A helical proline, flanked by a methionine and a phenylalanine, lay at the heart of the binding site on this TIGR04076 family protein from an unclassified member of candidate division Zixibacteria. Its partner was a 91-residue minibinder. All structures were computer models, and every effect on binding was predicted from them rather than measured.

Target sequence, possibly a single domain: MDYTVDITVKEIRGKGECPIGHKVGEVFHIGDGKLCQWATHTMMPFATALRFGGFVPWKETKQDEMEVSCPDPDNVVVFKLTRRPKN

Starting binder: SDDDEDRFLKRVYVRLVRQLIRAIREYRALRAKHGGDNPDARRFRRVRQRYEQRELERWLADDDRISRREIRELRRDLREMQRLLARIARR

Modelled complex:
């Protein structure tokens, strides 16, 4: 069973100069054309694991969420990835 | 059945993706210790980017099936990433 993966902006650190203007609480999806390309690439392994029912490898308990940060050292955006069943 | 094979291939693929996530975590620790301005670190990032682009293209195509070819490709990338981490760690 595949999952839908919601990507929520949780926190913006540093200078806050993301060119796309991400705002805390904003929700995105891979492929909707609204998410920063750099952030999209960074998230692909983590989103893929969630999409197909996996969990982060260092956690013992089931989690439908994980956090991933954008690698921009001047504009660290923390995303929360949450999965929901598609059907 | 076809549904059983699809679930099996997805489980294999996810296991490999989780190993790739471990490699990313290890790389971040090694980068903090040794820096990222060496050829092995640059190659690690290029291999990771290659996987990320391939995976994004699958999402954009709305393709939710995993082929044995895709598993072989991910295994190849993962082995290369792991070899590079070992080289970086020896610095």
């Amino acid at each position: 069973m595949d999952y839908t993966v919601d990507i929520t902006v949780k926190e913006i650190r540093g200078k806050g100069e993301c060119p796309i203007g991400h705002k805390v609480g904003e929700v995105f999806h891979i492929g909707d054309g609204k998410l920063c390309q750099w952030a999209t690439h960074t998230m692909m392994p983590f989103a893929t694991a969630l999409r197909f029912g996996g969990f982060v490898p260092w956690k013992e308990t089931k989690q439908d969420e994980m956090e991933v940060s954008c690698p921009d050292p001047d504009n660290v955006v923390v995303f929360k990835l949450t999965r929901r069943p598609k059907n | 059945s076809d549904d059983d094979e699809d679930r099996f291939l997805k489980r294999v693929y996810v296991r490999l993706v989780r190993q790739l996530i471990r490699a990313i975590r290890e790389y971040r620790a090694l980068r903090a210790k040794h820096g990222g301005d060496n050829p092995d670190a640059r190659r690690f990032r290029r291999v990771r980017q290659r996987y990320e682009q391939r995976e994004l293209e699958r999402w954009l195509a709305d393709d939710d099936r995993i082929s044995r070819r895709e598993i072989r490709e991910l295994r190849r990338d993962l082995r290369e990433m792991q070899r590079l981490l070992a080289r970086i760690a020896r610095r």

The proline, target Pro45, belonged to a helical stretch running from Thr40 to Phe52, followed by a loop bearing Phe55, Pro57 and Trp58. The binder's first helix laid Val14, Val17 and Ile21 across this surface. Its second helix brought Glu52, Glu55, Leu56 and Trp59 around target Met44. Mutations were made only in the binder, each time on the best design so far, called the baseline, beginning with the starting design.

For Leu20Gln with Arg25Pro and Tyr51Trp, the predicted affinity class was essentially unaltered. In the first helix, Gln20 only grazed target Pro45, where leucine had packed, while Pro25 still met target Trp58. In the second, Trp51 extended tyrosine's contact with target Pro45 to Met44 and Thr48. Gains and losses may have cancelled, and the baseline stood.

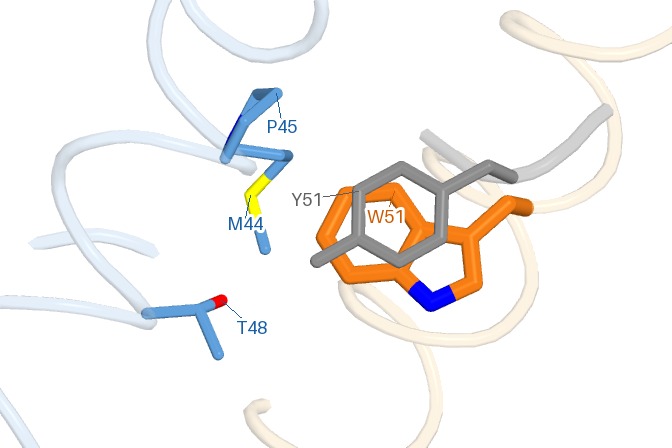
Tyr51Trp beside target Met44, Pro45 and Thr48, with the old side chain gray, the new one orange and target residues blue. These views use one predicted model apiece and draw its polar contacts as dashes; only those that persist from model to model count as bonds in the text.

When Lys10Arg, Leu56His and Arg58Ser were introduced, the computed verdict for binding was no real change. Arg10, in the first helix, preserved lysine's salt bridge to target Asp2 and its packing on Phe52. His56 covered target Thr40 and Met44 as leucine had, adding a hydrogen bond to His41, so a polar ring seemed acceptable there. Ser58 gave up only a faint contact with target Arg51.

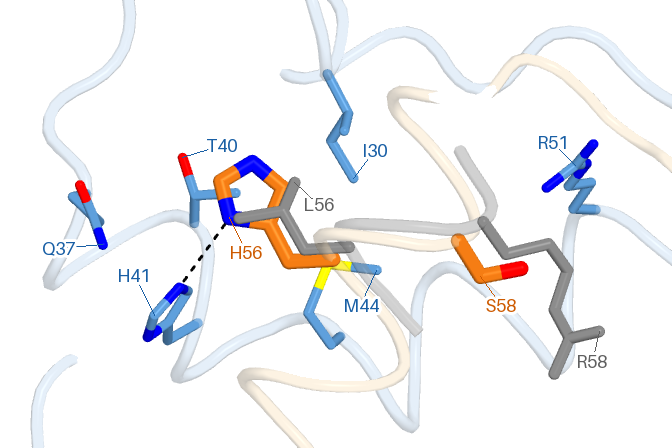
Leu56His and Arg58Ser with target Thr40, His41, Met44 and Arg51.

Against the baseline, Asp3Glu with Arg22Gly was predicted to leave binding about the same. Neither acid at binder position 3 held a steady contact. Gly22 lost arginine's packing on target Pro57, which suggested that this contact was dispensable.

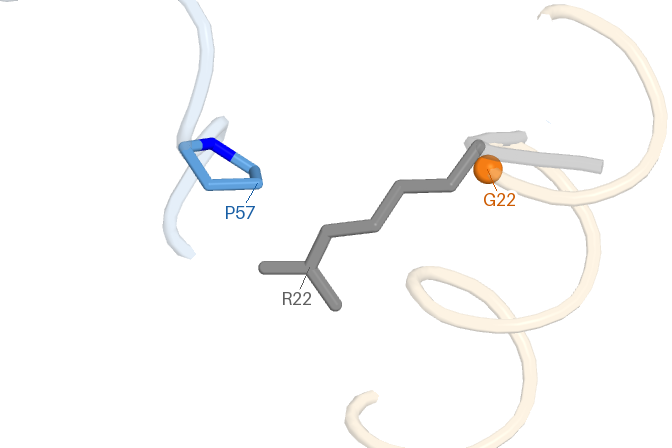
Arg22Gly beside target Pro57.

The mutant carrying Lys10Arg and Gln53Thr stayed in the same predicted affinity class. This time Arg10 packed on target Phe52 without the salt bridge, and the shorter Thr53 lost glutamine's hydrogen bond to target His41. Neither polar link appeared essential.

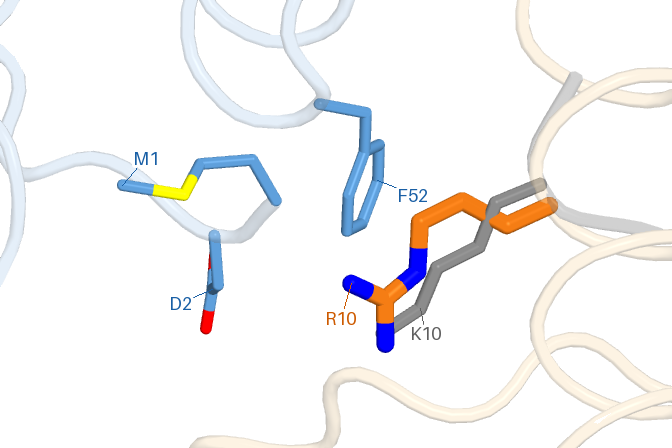
Lys10Arg with target Met1, Asp2 and Phe52.

With Arg22Phe, Arg48Asn and Ile66Tyr, the modelled verdict was severe impairment. No reliable binding arrangement emerged. In the baseline, Arg22 had rested on target Pro57, Arg48 had brushed Thr42, and the binder's loop residue Ile66 had packed on Phe52. The new rings might have crowded their surroundings, but no single cause could be identified.

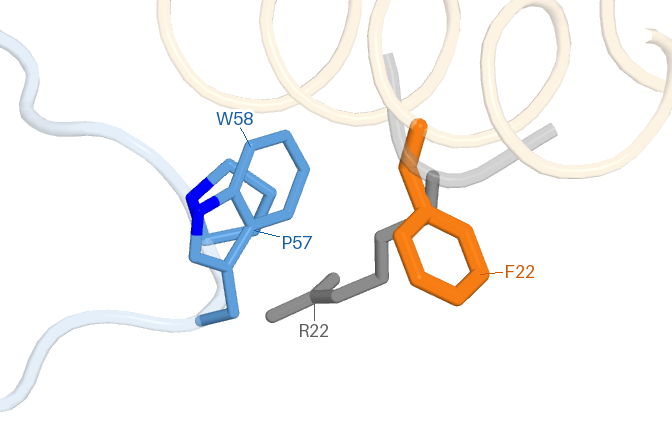
Arg22Phe near target Pro57 and Trp58, with the mutant overlaid on the baseline pose.

Relative to the baseline, Val14Leu with Glu55Lys was predicted to make a far poorer binder. The complex could not be modelled with confidence. Val14 had packed on target Phe52, while Glu55 had lain against Met44 and hydrogen-bonded to Thr48. Lysine reversed the charge and could not accept a hydrogen bond, a plausible cause, although leucine's added bulk could also have mattered.

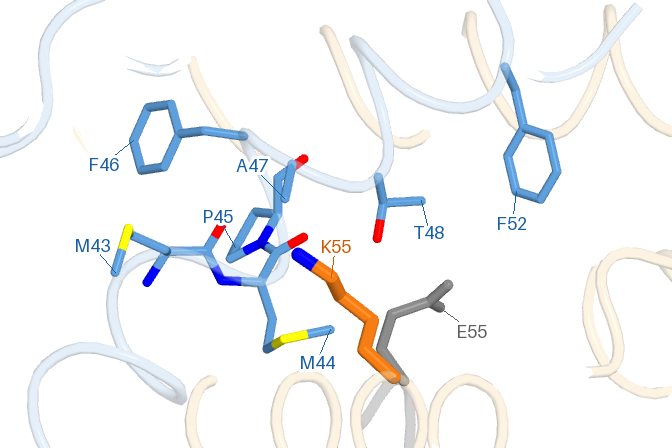
Glu55Lys near target Met44, Thr48 and Phe52, superimposed on the baseline pose.

For Arg22Glu, Arg25Ile and Glu52Ser together, predicted affinity was badly compromised. The binder found no dependable placement. The arginines had packed on target Pro57 and Trp58, yet each had been replaced before without apparent cost. Suspicion therefore leaned toward Glu52, whose span across target His41, Met44 and Pro45 serine could hardly match.

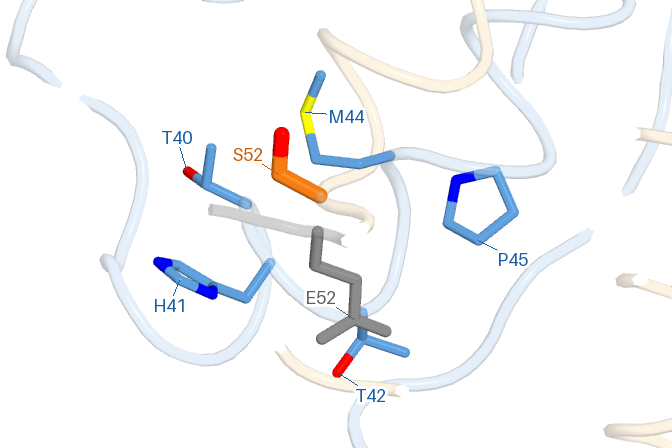
Glu52Ser near target His41, Met44 and Pro45, overlaid on the baseline pose.

Introducing Tyr13Phe and Glu52Asp brought a computed verdict of heavy impairment. Again the docking was uncertain. Tyr13, which had packed on target Thr48 from the first helix, lost its hydroxyl, and binder position 52 kept its charge but lost a methylene. Either small deletion could have been responsible.

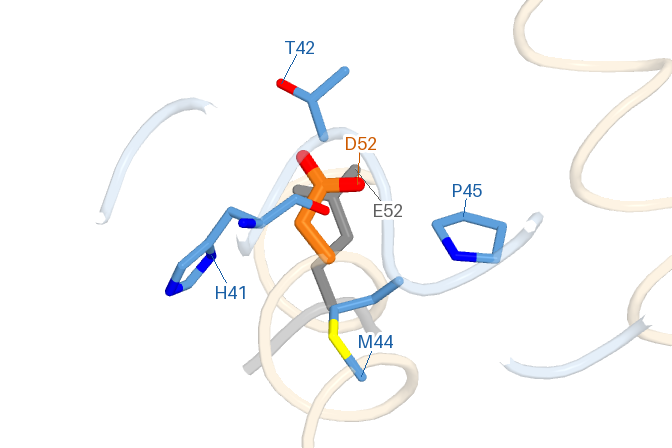
Glu52Asp beside target His41, Met44 and Pro45, placed on the baseline pose.

Compared with the baseline, Arg18His with Leu60Phe was expected to bind about equally well. His18 kept arginine's hydrogen bond to the backbone of target Phe55 and packed on Gly54 instead of Pro57. Phe60, in the second helix, settled on target Gly31, which leucine had only skimmed, without evident net benefit.

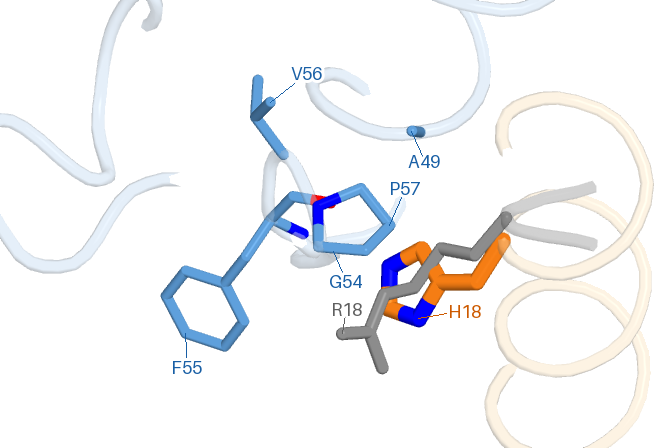
Arg18His with target Gly54, Phe55 and Pro57.

The combination of Tyr13Phe, Leu56Ala and Asp64Phe fell into a much lower predicted affinity class. No trustworthy complex resulted. Alanine was probably too small to cover target Thr40 and Met44 as Leu56 had. Replacing Asp64 in the binder's loop removed a like charge near target Asp2, but any relief was hidden, and Tyr13Phe remained a suspect.

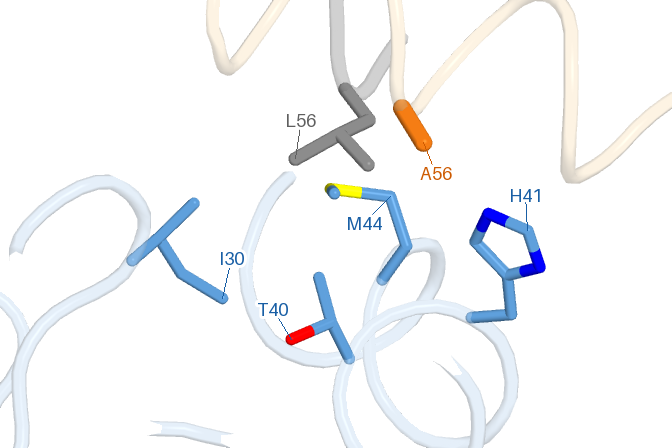
Leu56Ala with target Thr40, His41 and Met44.

Once Glu52Asn and Leu56Val were introduced, the predicted verdict was impairment. Asn52 packed on target His41 and hydrogen-bonded to its backbone, but no longer reached Met44 or Pro45. Val56 kept target Met44 and lost Thr40, while binder Gln53 let go of His41. The new hydrogen bond apparently could not repay the loss of reach.

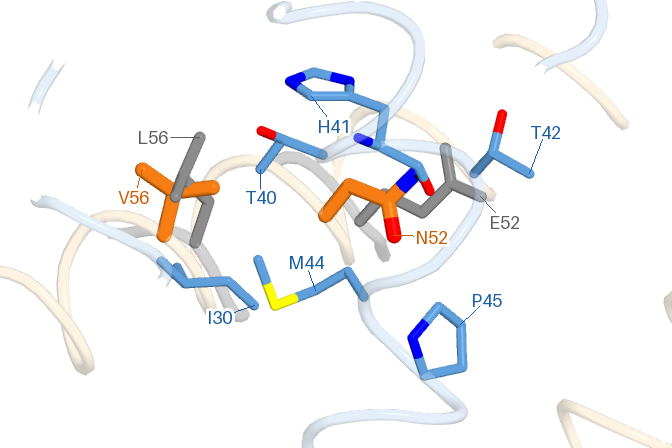
Glu52Asn and Leu56Val with target Thr40, His41, Met44 and Pro45.

Against the baseline, Arg25Lys, Glu55Val and Leu56Asp were predicted to leave a much weaker binder. Its position on the target was unresolved. Lysine was a mild substitute for the arginine on target Trp58. More likely culprits were Val55, whose side chain could not hydrogen-bond to target Thr48, and Asp56, which brought charge where leucine had covered Met44.

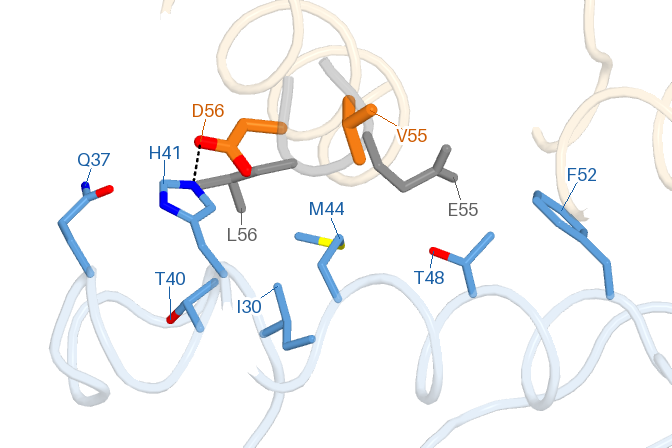
Leu56Asp and Glu55Val with target Thr40, Met44 and Thr48.

For Arg7Glu, Ile21Leu and Glu55Asp, the predicted affinity class was improved. Glu7 grazed target Met1, whereas arginine had made no steady contact. Leu21 met the same target residues as isoleucine, Pro45, Phe46, Pro57 and Trp58, and Asp55 retained glutamate's packing and its hydrogen bond to Thr48. Binder Tyr13 also gained target Phe52. Such similar contacts did not explain the gain, though a subtly better fit was possible. All three mutations entered the baseline.

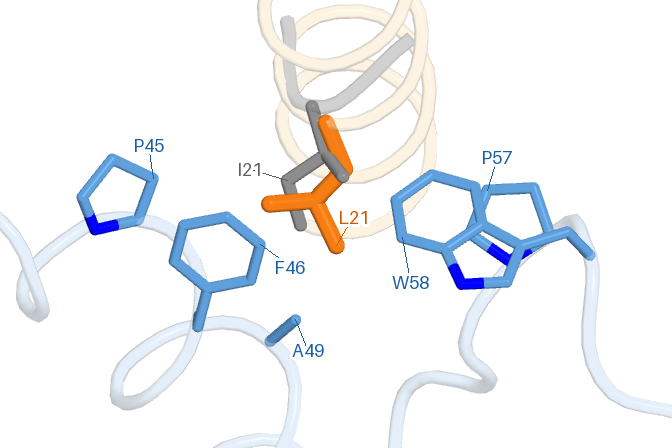
Ile21Leu among target Pro45, Phe46, Pro57 and Trp58.

When Arg18Val and Tyr51Phe were added, the computed verdict was a large improvement. Val18 surrendered arginine's hydrogen bond to the backbone of target Phe55 and packed on both Phe55 and Trp58. Phe51 stayed on target Pro45 without tyrosine's hydroxyl. Binder Leu21 exchanged target Pro57 for Met66, and Val17 gained Thr48. Less polar side chains probably suited this hydrophobic surface, although their shares could not be separated. Both were carried into the baseline.

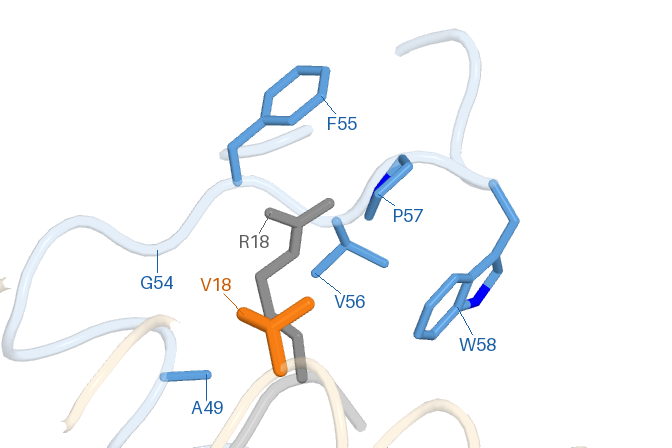
Arg18Val with target Phe55, Pro57 and Trp58.

Set against this new baseline, Leu21Ile, Asp55Gly and Asp63Gly were predicted to give a far poorer binder. Ile21 held target Phe46 and Trp58 but lost Pro45 and Met66. Gly55 scarcely reached target Met44 and forfeited the hydrogen bond to Thr48. Gly63, at a previously unengaged loop position, made a backbone hydrogen bond to target Arg51, seemingly too little compensation. Since isoleucine had served in the starting design, losing the acid was a likely contributor.

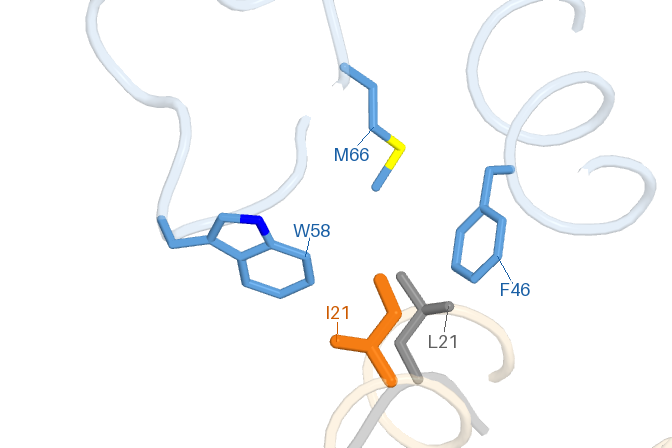
Leu21Ile near target Phe46, Trp58 and Met66, with the old binder overlaid on the new pose.

With Val18Phe and Asp64Phe, the modelled affinity class dropped steeply. Phe18 spread over target Ala49 and the loop from Gly54 to Pro57 but lost valine's contact with Trp58, while binder Leu21 slipped off Met66. Phe64 traded the like charge near target Asp2 for packing on Phe52. Broader contact was no guarantee of benefit, perhaps because the large rings disturbed the fit.

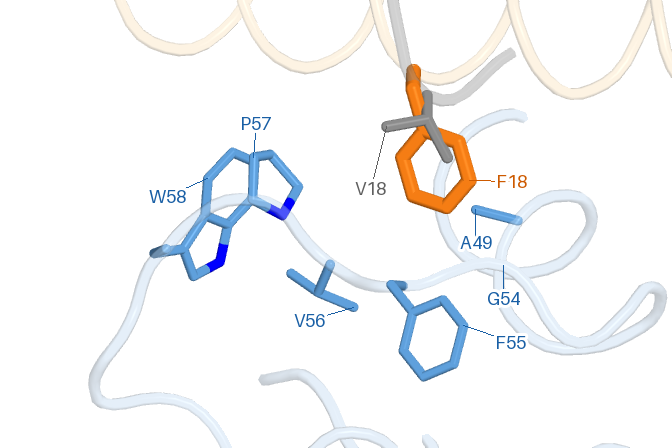
Val18Phe with target Ala49, Phe55, Pro57 and Trp58.

Introducing Leu21Phe and Glu52Ala drew a predicted verdict of severe impairment. Phe21 kept target Phe46 and Trp58 and gained Val56, but lost Pro45 and Met66. Ala52 still touched target His41 and Pro45 but fell short of Met44, and binder Val14 left Phe52. An oversized ring, a shortened side chain or both may have unseated the helices.

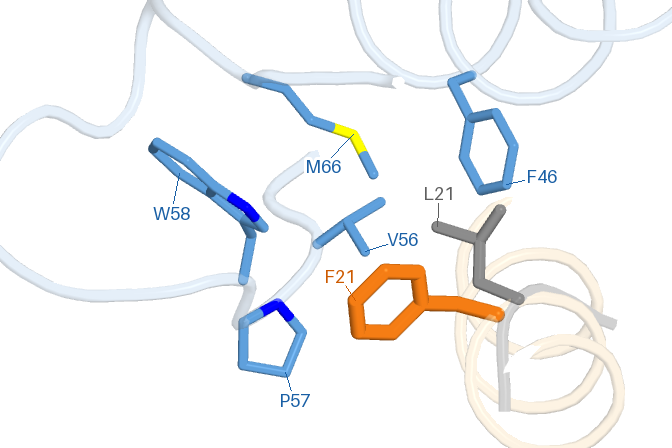
Leu21Phe near target Phe46, Val56, Trp58 and Met66, with the old binder superimposed on the new pose.

The best design thus carried Arg7Glu, Arg18Val, Ile21Leu, Tyr51Phe and Glu55Asp. Its interface was modelled with confidence, and it was predicted to bind far better than the starting design.

Final binder: SDDDEDEFLKRVYVRLVVQLLRAIREYRALRAKHGGDNPDARRFRRVRQRFEQRDLERWLADDDRISRREIRELRRDLREMQRLLARIARR

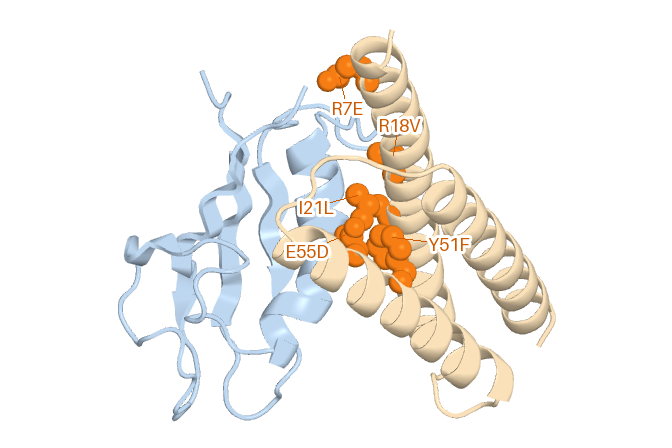
The final complex, with the target pale blue, the binder pale orange and side chains differing from the start as orange spheres.

Overall, the predictions favored modestly sized hydrophobic side chains along the binder's first helix: Val14 and Val17 against the target helix, Val18 against Phe55 and Trp58, and Leu21 among Pro45, Phe46, Trp58 and Met66. On the second helix they favored Phe51 over target Pro45, the reach of Glu52, an acid at 55 hydrogen-bonded to Thr48, and leucine or histidine at 56 covering Thr40 and Met44. Binder Trp59 also packed broadly around target Met44, but was never varied.

The polar links from binder positions 10, 18 and 53 appeared expendable. The predictions disfavored mutants with shorter side chains at 52, no acid at 55, small residues at 56, or phenylalanine at 13, 18, 21 or 64. Because every mutant combined mutations, these preferences remained inferences about each position.